# Substitutions in a minibinder against a gamma-glutamylcyclotransferase family protein

The surface covered by the binder was a patch of aromatic and aliphatic side chains, bordered by charged residues, on a gamma-glutamylcyclotransferase family protein from Calditerrivibrio nitroreducens. All structures and binding outcomes were computed, not measured.

Target sequence: MKGALDTVEETKEKIFVYGTLKKGKQFNYLLSKAKFIGDAETVERYSLYFDGIPYLVKSDEVSYVKGEVYDIDSEMLKMIDAFEDHPNYYVREKIKVKLTGGDILSVWAYFFPEKRGKLIETGEY

Starting minibinder, 86 residues: MKKKKSSKEEEFRRADHEERLAMFERFQKLMQQIEKRMRENKGASDEEIEAFLDALEPEFVRLITEGTLKEAEEYLDAVEKLVEEL

Folding the sequences together gives this model.
Amino acid sequence: MKGALDTVEETKEKIFVYGTLKKGKQFNYLLSKAKFIGDAETVERYSLYFDGIPYLVKSDEVSYVKGEVYDIDSEMLKMIDAFEDHPNYYVREKIKVKLTGGDILSVWAYFFPEKRGKLIETGEY
Amino acid sequence: MKKKKSSKEEEFRRADHEERLAMFERFQKLMQQIEKRMRENKGASDEEIEAFLDALEPEFVRLITEGTLKEAEEYLDAVEKLVEEL
Repeated sequence: MKGALDTVEETKEKIFVYGTLKKGKQFNYLLSKAKFIGDAETVERYSLYFDGIPYLVKSDEVSYVKGEVYDIDSEMLKMIDAFEDHPNYYVREKIKVKLTGGDILSVWAYFFPEKRGKLIETGEY
Repeated sequence: MKKKKSSKEEEFRRADHEERLAMFERFQKLMQQIEKRMRENKGASDEEIEAFLDALEPEFVRLITEGTLKEAEEYLDAVEKLVEEL
């Protein structure tokens, strides 16, 4: 037996996407096989900037950032890390987000170390 | 030294990241072309198309994570030649 139960349990990571990976955005197709969990908003305030693509910055506390949560396996996390060039460009960290239904989840989000471009005051790209 | 990044350093990092995004975009377009040609020219089922595309993605991901952008580009050049045969 190949440990099917263990394999299923090992593949649950959650990612919060706020930029080009969102539904309707250019790179959402990378999540085509991921399970969509729901729309969400960050529990903490951060800041979202735009310079051709969005940049999530931890140190400025401007807005609750709006985005989407997906269930992904470890292989897909590796692919998204490659897409984001983590940790050389974006650096992912665990944060808390609140789903539309009110549940609070601990999820991965990709941060940029410095503000870049123009502030998106609403926190929604 | 990482105290204050130079304008050239920041510009290079930005350009490198943009090249990476362009590589993912190219991969997506090639996958769409394969799907279209398999459906139209070979009468392939959705299942056959998915299996074919799934066979191509792992090598691209491996090269862009463990290799270089140049190696990934060369792989996509080879995939493009494959598209021409469909």

Helix 1 of the binder laid L21 and F24 across target F27, L30, I53, A82 and F83, while its R14 and R20 formed salt bridges with target D51 and D85. Helix 2 reached target K33, K78 and M79. Each variant was made from the running best, initially the starting design, and compared with it. Substitutions were carried forward only when they improved the prediction.

## The two helices, on and off the contact face

The first variant combined R to L at position 14 with E to I at position 25, and its predicted effect on binding was negative. Binder R14 had paired with target D51, hydrogen-bonded to its backbone and rested against the like-charged target R116. Binder E25 had hydrogen-bonded to target Q26 and touched F27. The variant could not be placed reliably. Aliphatic side chains cannot supply those polar bonds, a plausible cause, although either substitution could have been responsible.

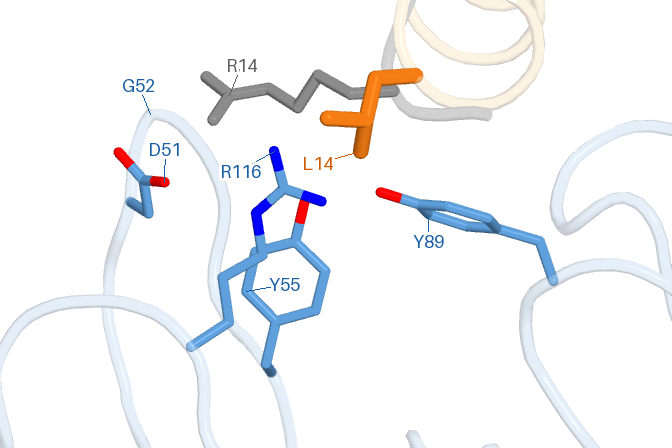
R to L at position 14, overlaid on the earlier pose, with the old side chain gray, the new one orange and target D51, Y55, Y89 and R116 blue. Throughout, dashed lines are the polar contacts of just the one model drawn; the text follows the consensus of the predictions, so the two can differ.

Predicted affinity following L to V at position 30 was essentially unchanged. Neither side chain at this helix 1 position made lasting contact with the target, so the shorter valine presumably took nothing from the interface.

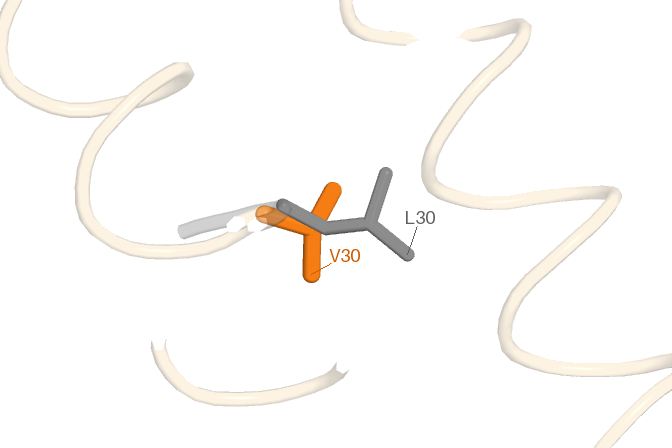
L to V at binder position 30, with no target residue near enough to draw.

With H to R at position 17 and L to F at position 21, the modelled interaction was largely unaffected. Binder H17 had lain against target E84, Y89 and Y90, whereas arginine met I53 and Y89. Phenylalanine kept the leucine's target partners, F27, I53 and F83, suggesting room for a ring there. Elsewhere, binder E66 lost its salt bridge to target K78.

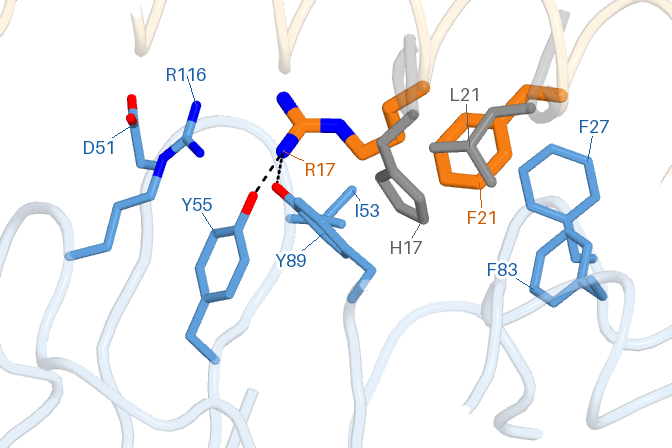
H to R at position 17 and L to F at position 21, with target F27, I53, F83 and Y89.

The computed effect of R to N at position 62 was neutral. This helix 2 residue had no persistent target partner before or after, which probably explained why its charge was dispensable.

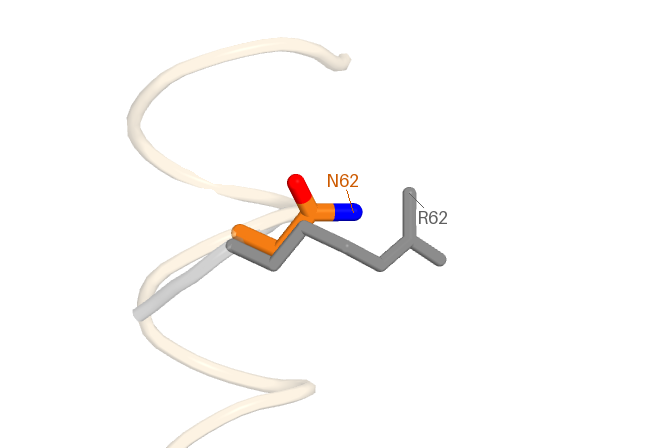
R to N at position 62, with no target residue within drawing range.

## The hydrophobic patch and its charged border

After F to T at position 24 and D to E at position 54, predicted affinity turned out far lower. Binder F24 had sat among target L30, A82 and F83, with a backbone hydrogen bond to Y29, and binder D54 had paired with target K33. No dependable complex emerged. Exchanging a large ring for a small polar group seemed the likelier cause, since glutamate preserved the charge at position 54, but this variant did not separate the two.

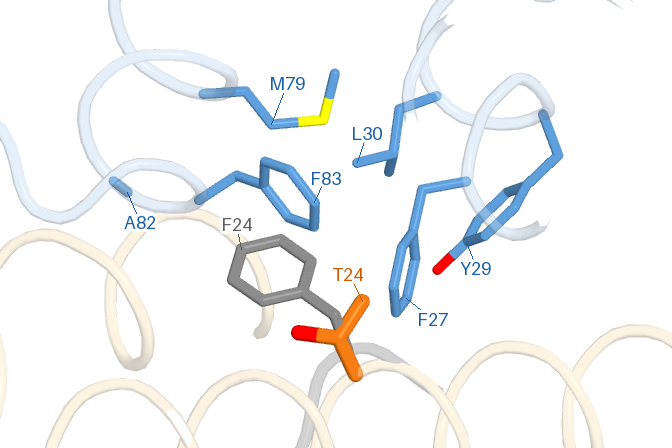
F to T at position 24, overlaid on the earlier pose, with target Y29, L30, A82 and F83.

Under L to M at position 21 and F to A at position 60, the predicted interaction was about the same. Methionine retained target F27 and F83 but not I53, and position 60 made no sustained contact in either form. The binder shifted, its R13, F24 and M31 gaining contact with target N88, F27 and Y29, respectively. Binder R14 lost its hydrogen bond to target D51, binder H17 left target Y90, and binder D16 moved away from the like-charged target D85. These changes may have offset one another.

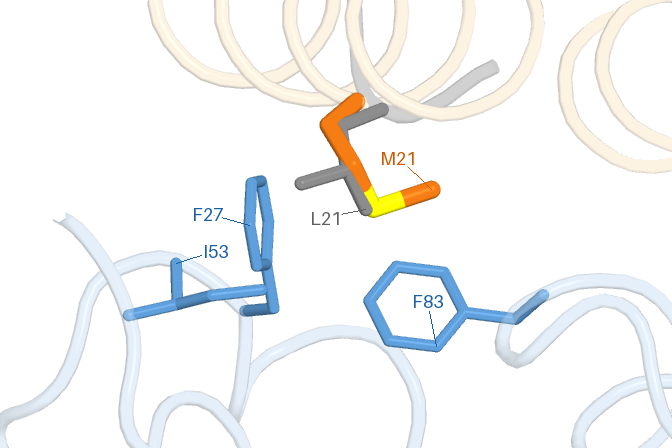
L to M at position 21, with target F27, I53 and F83.

The effect of R to E at position 20 with Q to L at position 28 was predicted to be negative. Binder R20 had formed a salt bridge with target D85, hydrogen-bonded to the A82 backbone and leaned on F83, while binder Q28 had lain against target Y29. The variant's placement was uncertain. Glutamate could have been repelled by target D85, though the leucine's share was unknown.

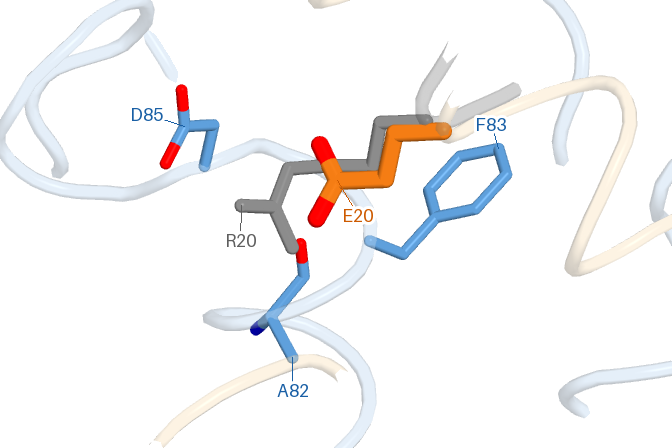
R to E at position 20, with target A82, F83 and D85.

Computed affinity following L to G at position 21 was about unchanged. Glycine only grazed target F27 and F83 and no longer reached I53, while binder E25 gained a backbone hydrogen bond to target Y29. The leucine apparently contributed less than its hydrophobic surroundings suggested, unless the new bond compensated.

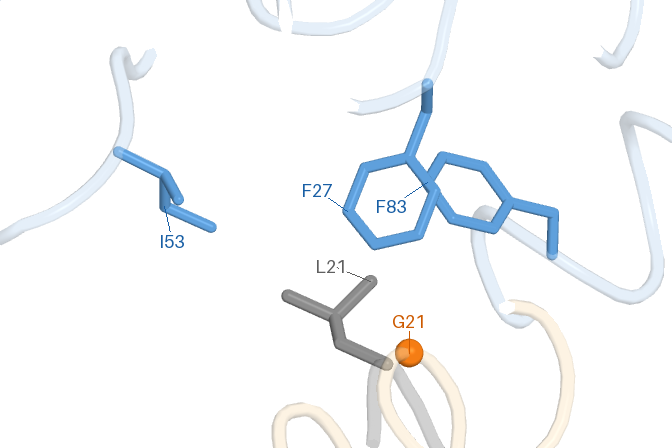
L to G at position 21, with target F27, I53 and F83.

With R to Y at position 20, interaction with the target was predicted to be disfavoured. The arginine's contacts with target A82, F83 and D85 gave way to no well-defined arrangement. This single substitution showed that position 20 mattered, but not whether the cost came from losing polar bonds or from accommodating a rigid ring.

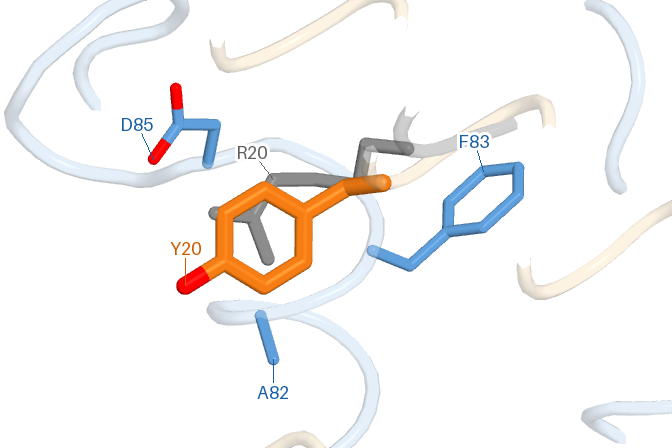
R to Y at position 20, with target A82, F83 and D85.

The modelled effect of F to L at position 24 was strongly negative. Phenylalanine had filled the space between target L30, A82 and F83, and with leucine the binder had no reliable placement. Hydrophobicity alone was evidently insufficient, perhaps because leucine lacks the ring's reach and flat face.

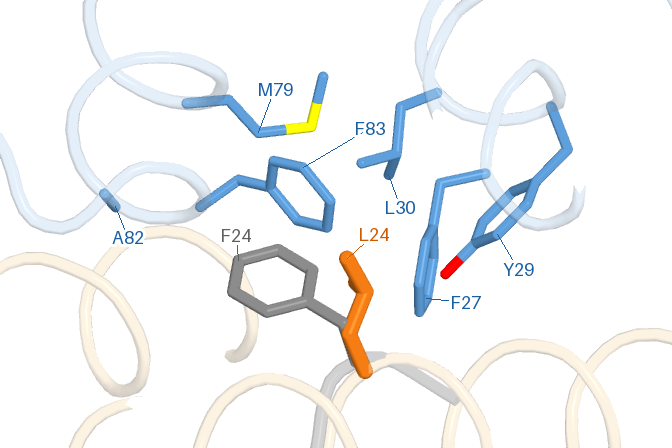
F to L at position 24, overlaid on the earlier pose, with target L30, M79, A82 and F83.

Following R to K at position 13 and D to E at position 54, expected affinity stayed about level. Lysine lay against target Y89 as arginine had. The longer glutamate gave up the salt bridge to target K33 and merely brushed it. That bridge therefore seemed dispensable, which pointed to position 24 as the source of the loss in the earlier threonine variant.

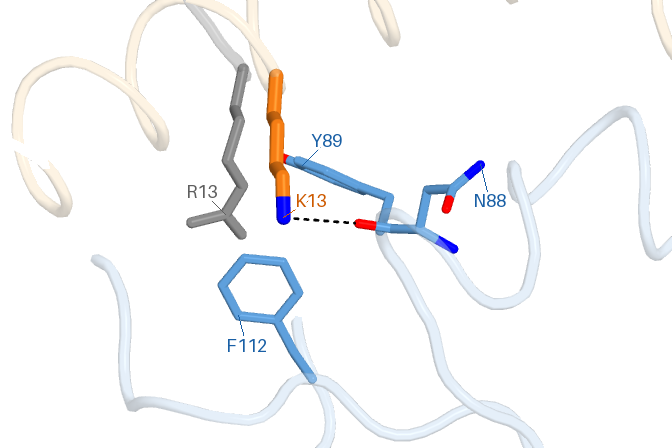
R to K at position 13, with target N88, Y89 and F112.

Under E to R at position 10 and F to M at position 24, the computed interaction was disfavoured. Binder E10 had only skimmed target R116, whereas binder F24 had been seated in the hydrophobic patch. No trustworthy complex was obtained. Either the missing ring or a new positive charge near target R116 could in principle have been responsible, and this pair alone could not decide.

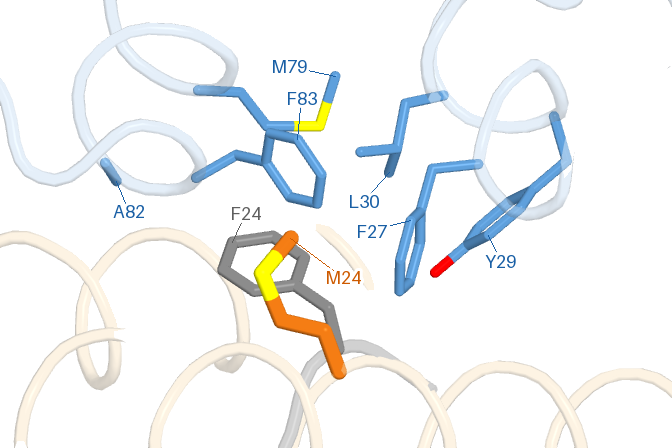
F to M at position 24, overlaid on the earlier pose, with target Y29, L30, A82 and F83.

The predicted effect of F to M at position 24 alone was strongly negative. The binder again lacked a settled position, suggesting that a flexible thioether could not replace the ring against target L30, A82 and F83. Methionine was thus sufficient for a loss. The contacts did not explain the milder result when arginine accompanied it at position 10.

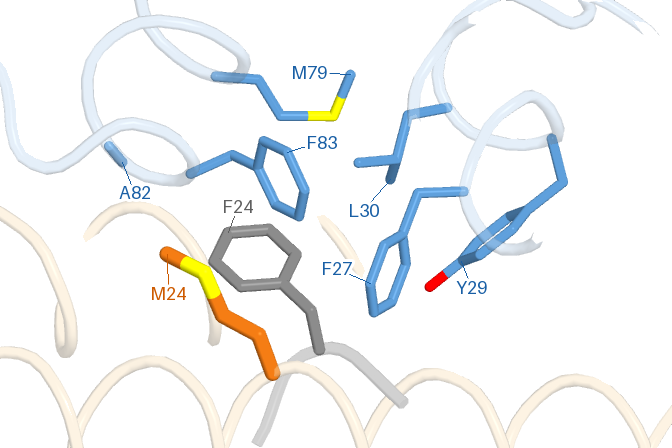
F to M at position 24, with target F27, Y29, L30, M79, A82 and F83.

Modelled affinity after F to V at position 24 turned out far lower. No convincing pose replaced the one in which phenylalanine met target L30, A82 and F83. Valine is short, beta-branched and less suited to a helix, but the similar results with leucine and methionine, both good helix formers, implicated the missing ring.

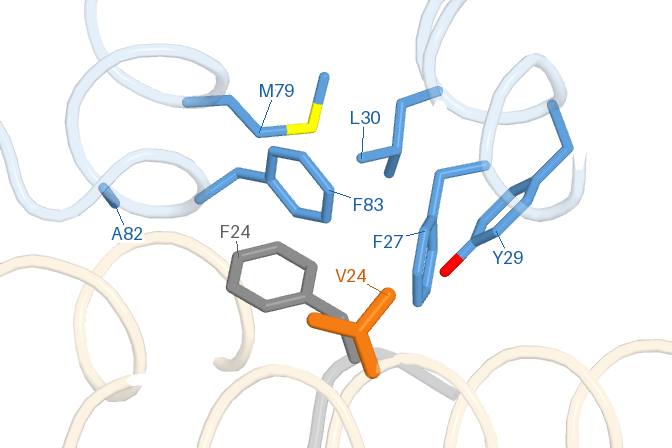
F to V at position 24, overlaid on the earlier pose, with target L30, M79, A82 and F83.

With R to L at both positions 13 and 20, the predicted interaction was largely unaffected. Binder L13 only grazed target N88 and Y89, where arginine had rested on Y89. Binder L20 lost the salt bridge and hydrogen bond but still lay against target F83 and D85. Binder F24 gained target F27, and the bridge from binder E66 to target K78 disappeared. A positive charge at position 20 thus appeared unnecessary in this setting, and tyrosine's difficulty may have been one of shape.

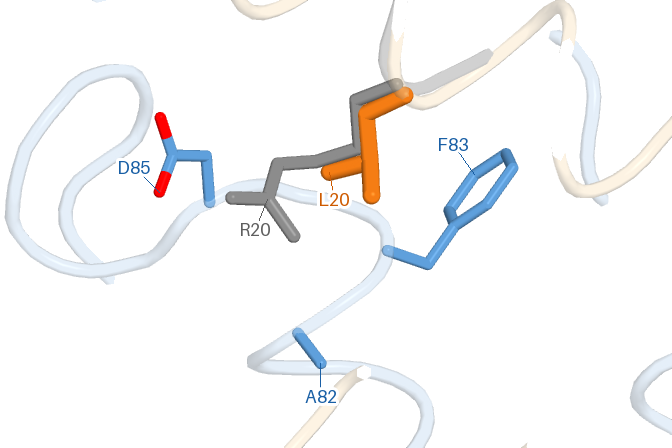
R to L at position 20, with target A82, F83 and D85.

## The rim near target K33, Y29 and D51

The computed effect of E to Q at position 50 was neutral. This helix 2 glutamate had no regular target partner, and glutamine made only glancing contact with target K33, probably too little to matter.

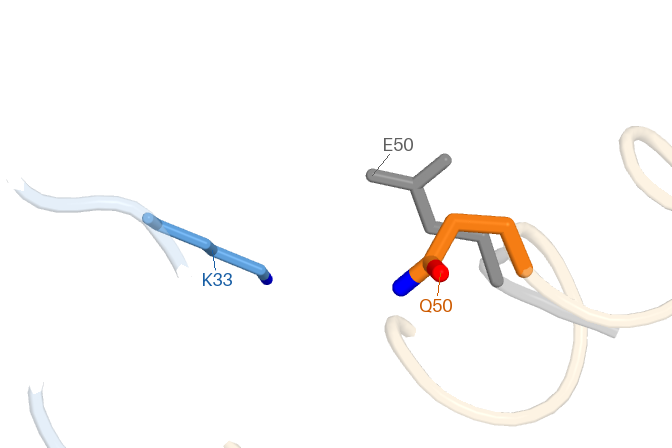
E to Q at position 50, with target K33.

Predicted affinity following Q to H at position 28 turned out far higher, and this variant became the running best. Histidine lay against target Y29, as glutamine had, and farther along the helix binder R13 gained a hydrogen bond to the backbone of target N88. A flat imidazole may have matched the tyrosine ring better than a flexible amide, although the contacts only partly explained so large a gain.

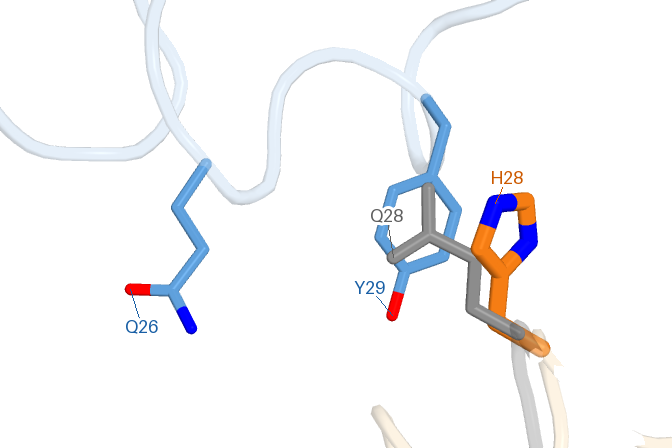
Q to H at position 28, with target Q26 and Y29.

With R to K at position 14 and P to K at position 58 added to the H28 design, the modelled interaction was favoured, and both were kept. Binder K14 preserved the salt bridge to target D51 and the contact with R116, losing the backbone hydrogen bond but also the close approach of like charges. Binder K58 just reached target E75, where proline had made no steady contact. Reduced repulsion or a more regular helix 2 without proline could have helped, but neither substitution was tested alone.

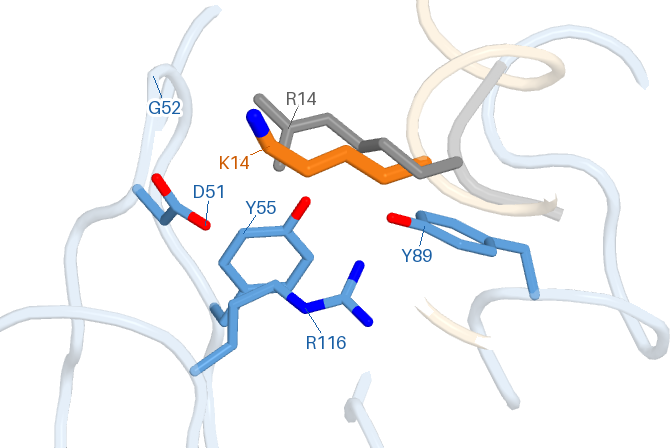
R to K at position 14, with target D51, Y55, Y89 and R116.

## The whole interface

The best design carried K14, H28 and K58. It was predicted to bind far better than the starting design, with a confidently modelled interface.

Final sequence: MKKKKSSKEEEFRKADHEERLAMFERFHKLMQQIEKRMRENKGASDEEIEAFLDALEKEFVRLITEGTLKEAEEYLDAVEKLVEEL

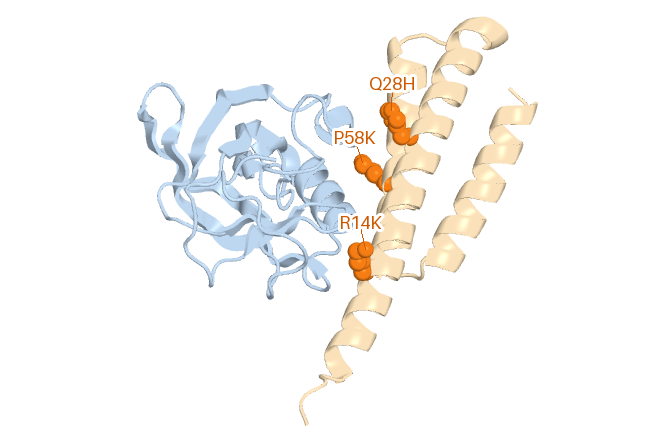
The final complex, with the target pale blue, the binder pale orange and the side chains that differ from the start as orange spheres.

The predictions favoured two rings on binder helix 1: phenylalanine at position 24, against target L30, M79, A82 and F83, and histidine at position 28, against target Y29. They also favoured a positive residue at position 14 beside target D51, with lysines at 14 and 58 preferred as a pair. Position 20 suited arginine against target D85, and accepted leucine when position 13 was also leucine.

Binder position 21 was permissive, and the salt bridges from helix 2 to target K33 and K78 appeared optional. The changes to avoid, by these predictions, were leucine, methionine, valine or threonine at position 24 and tyrosine at position 20. Glutamate at 20 with leucine at 28, and aliphatic residues at both 14 and 25, were disfavoured as pairs.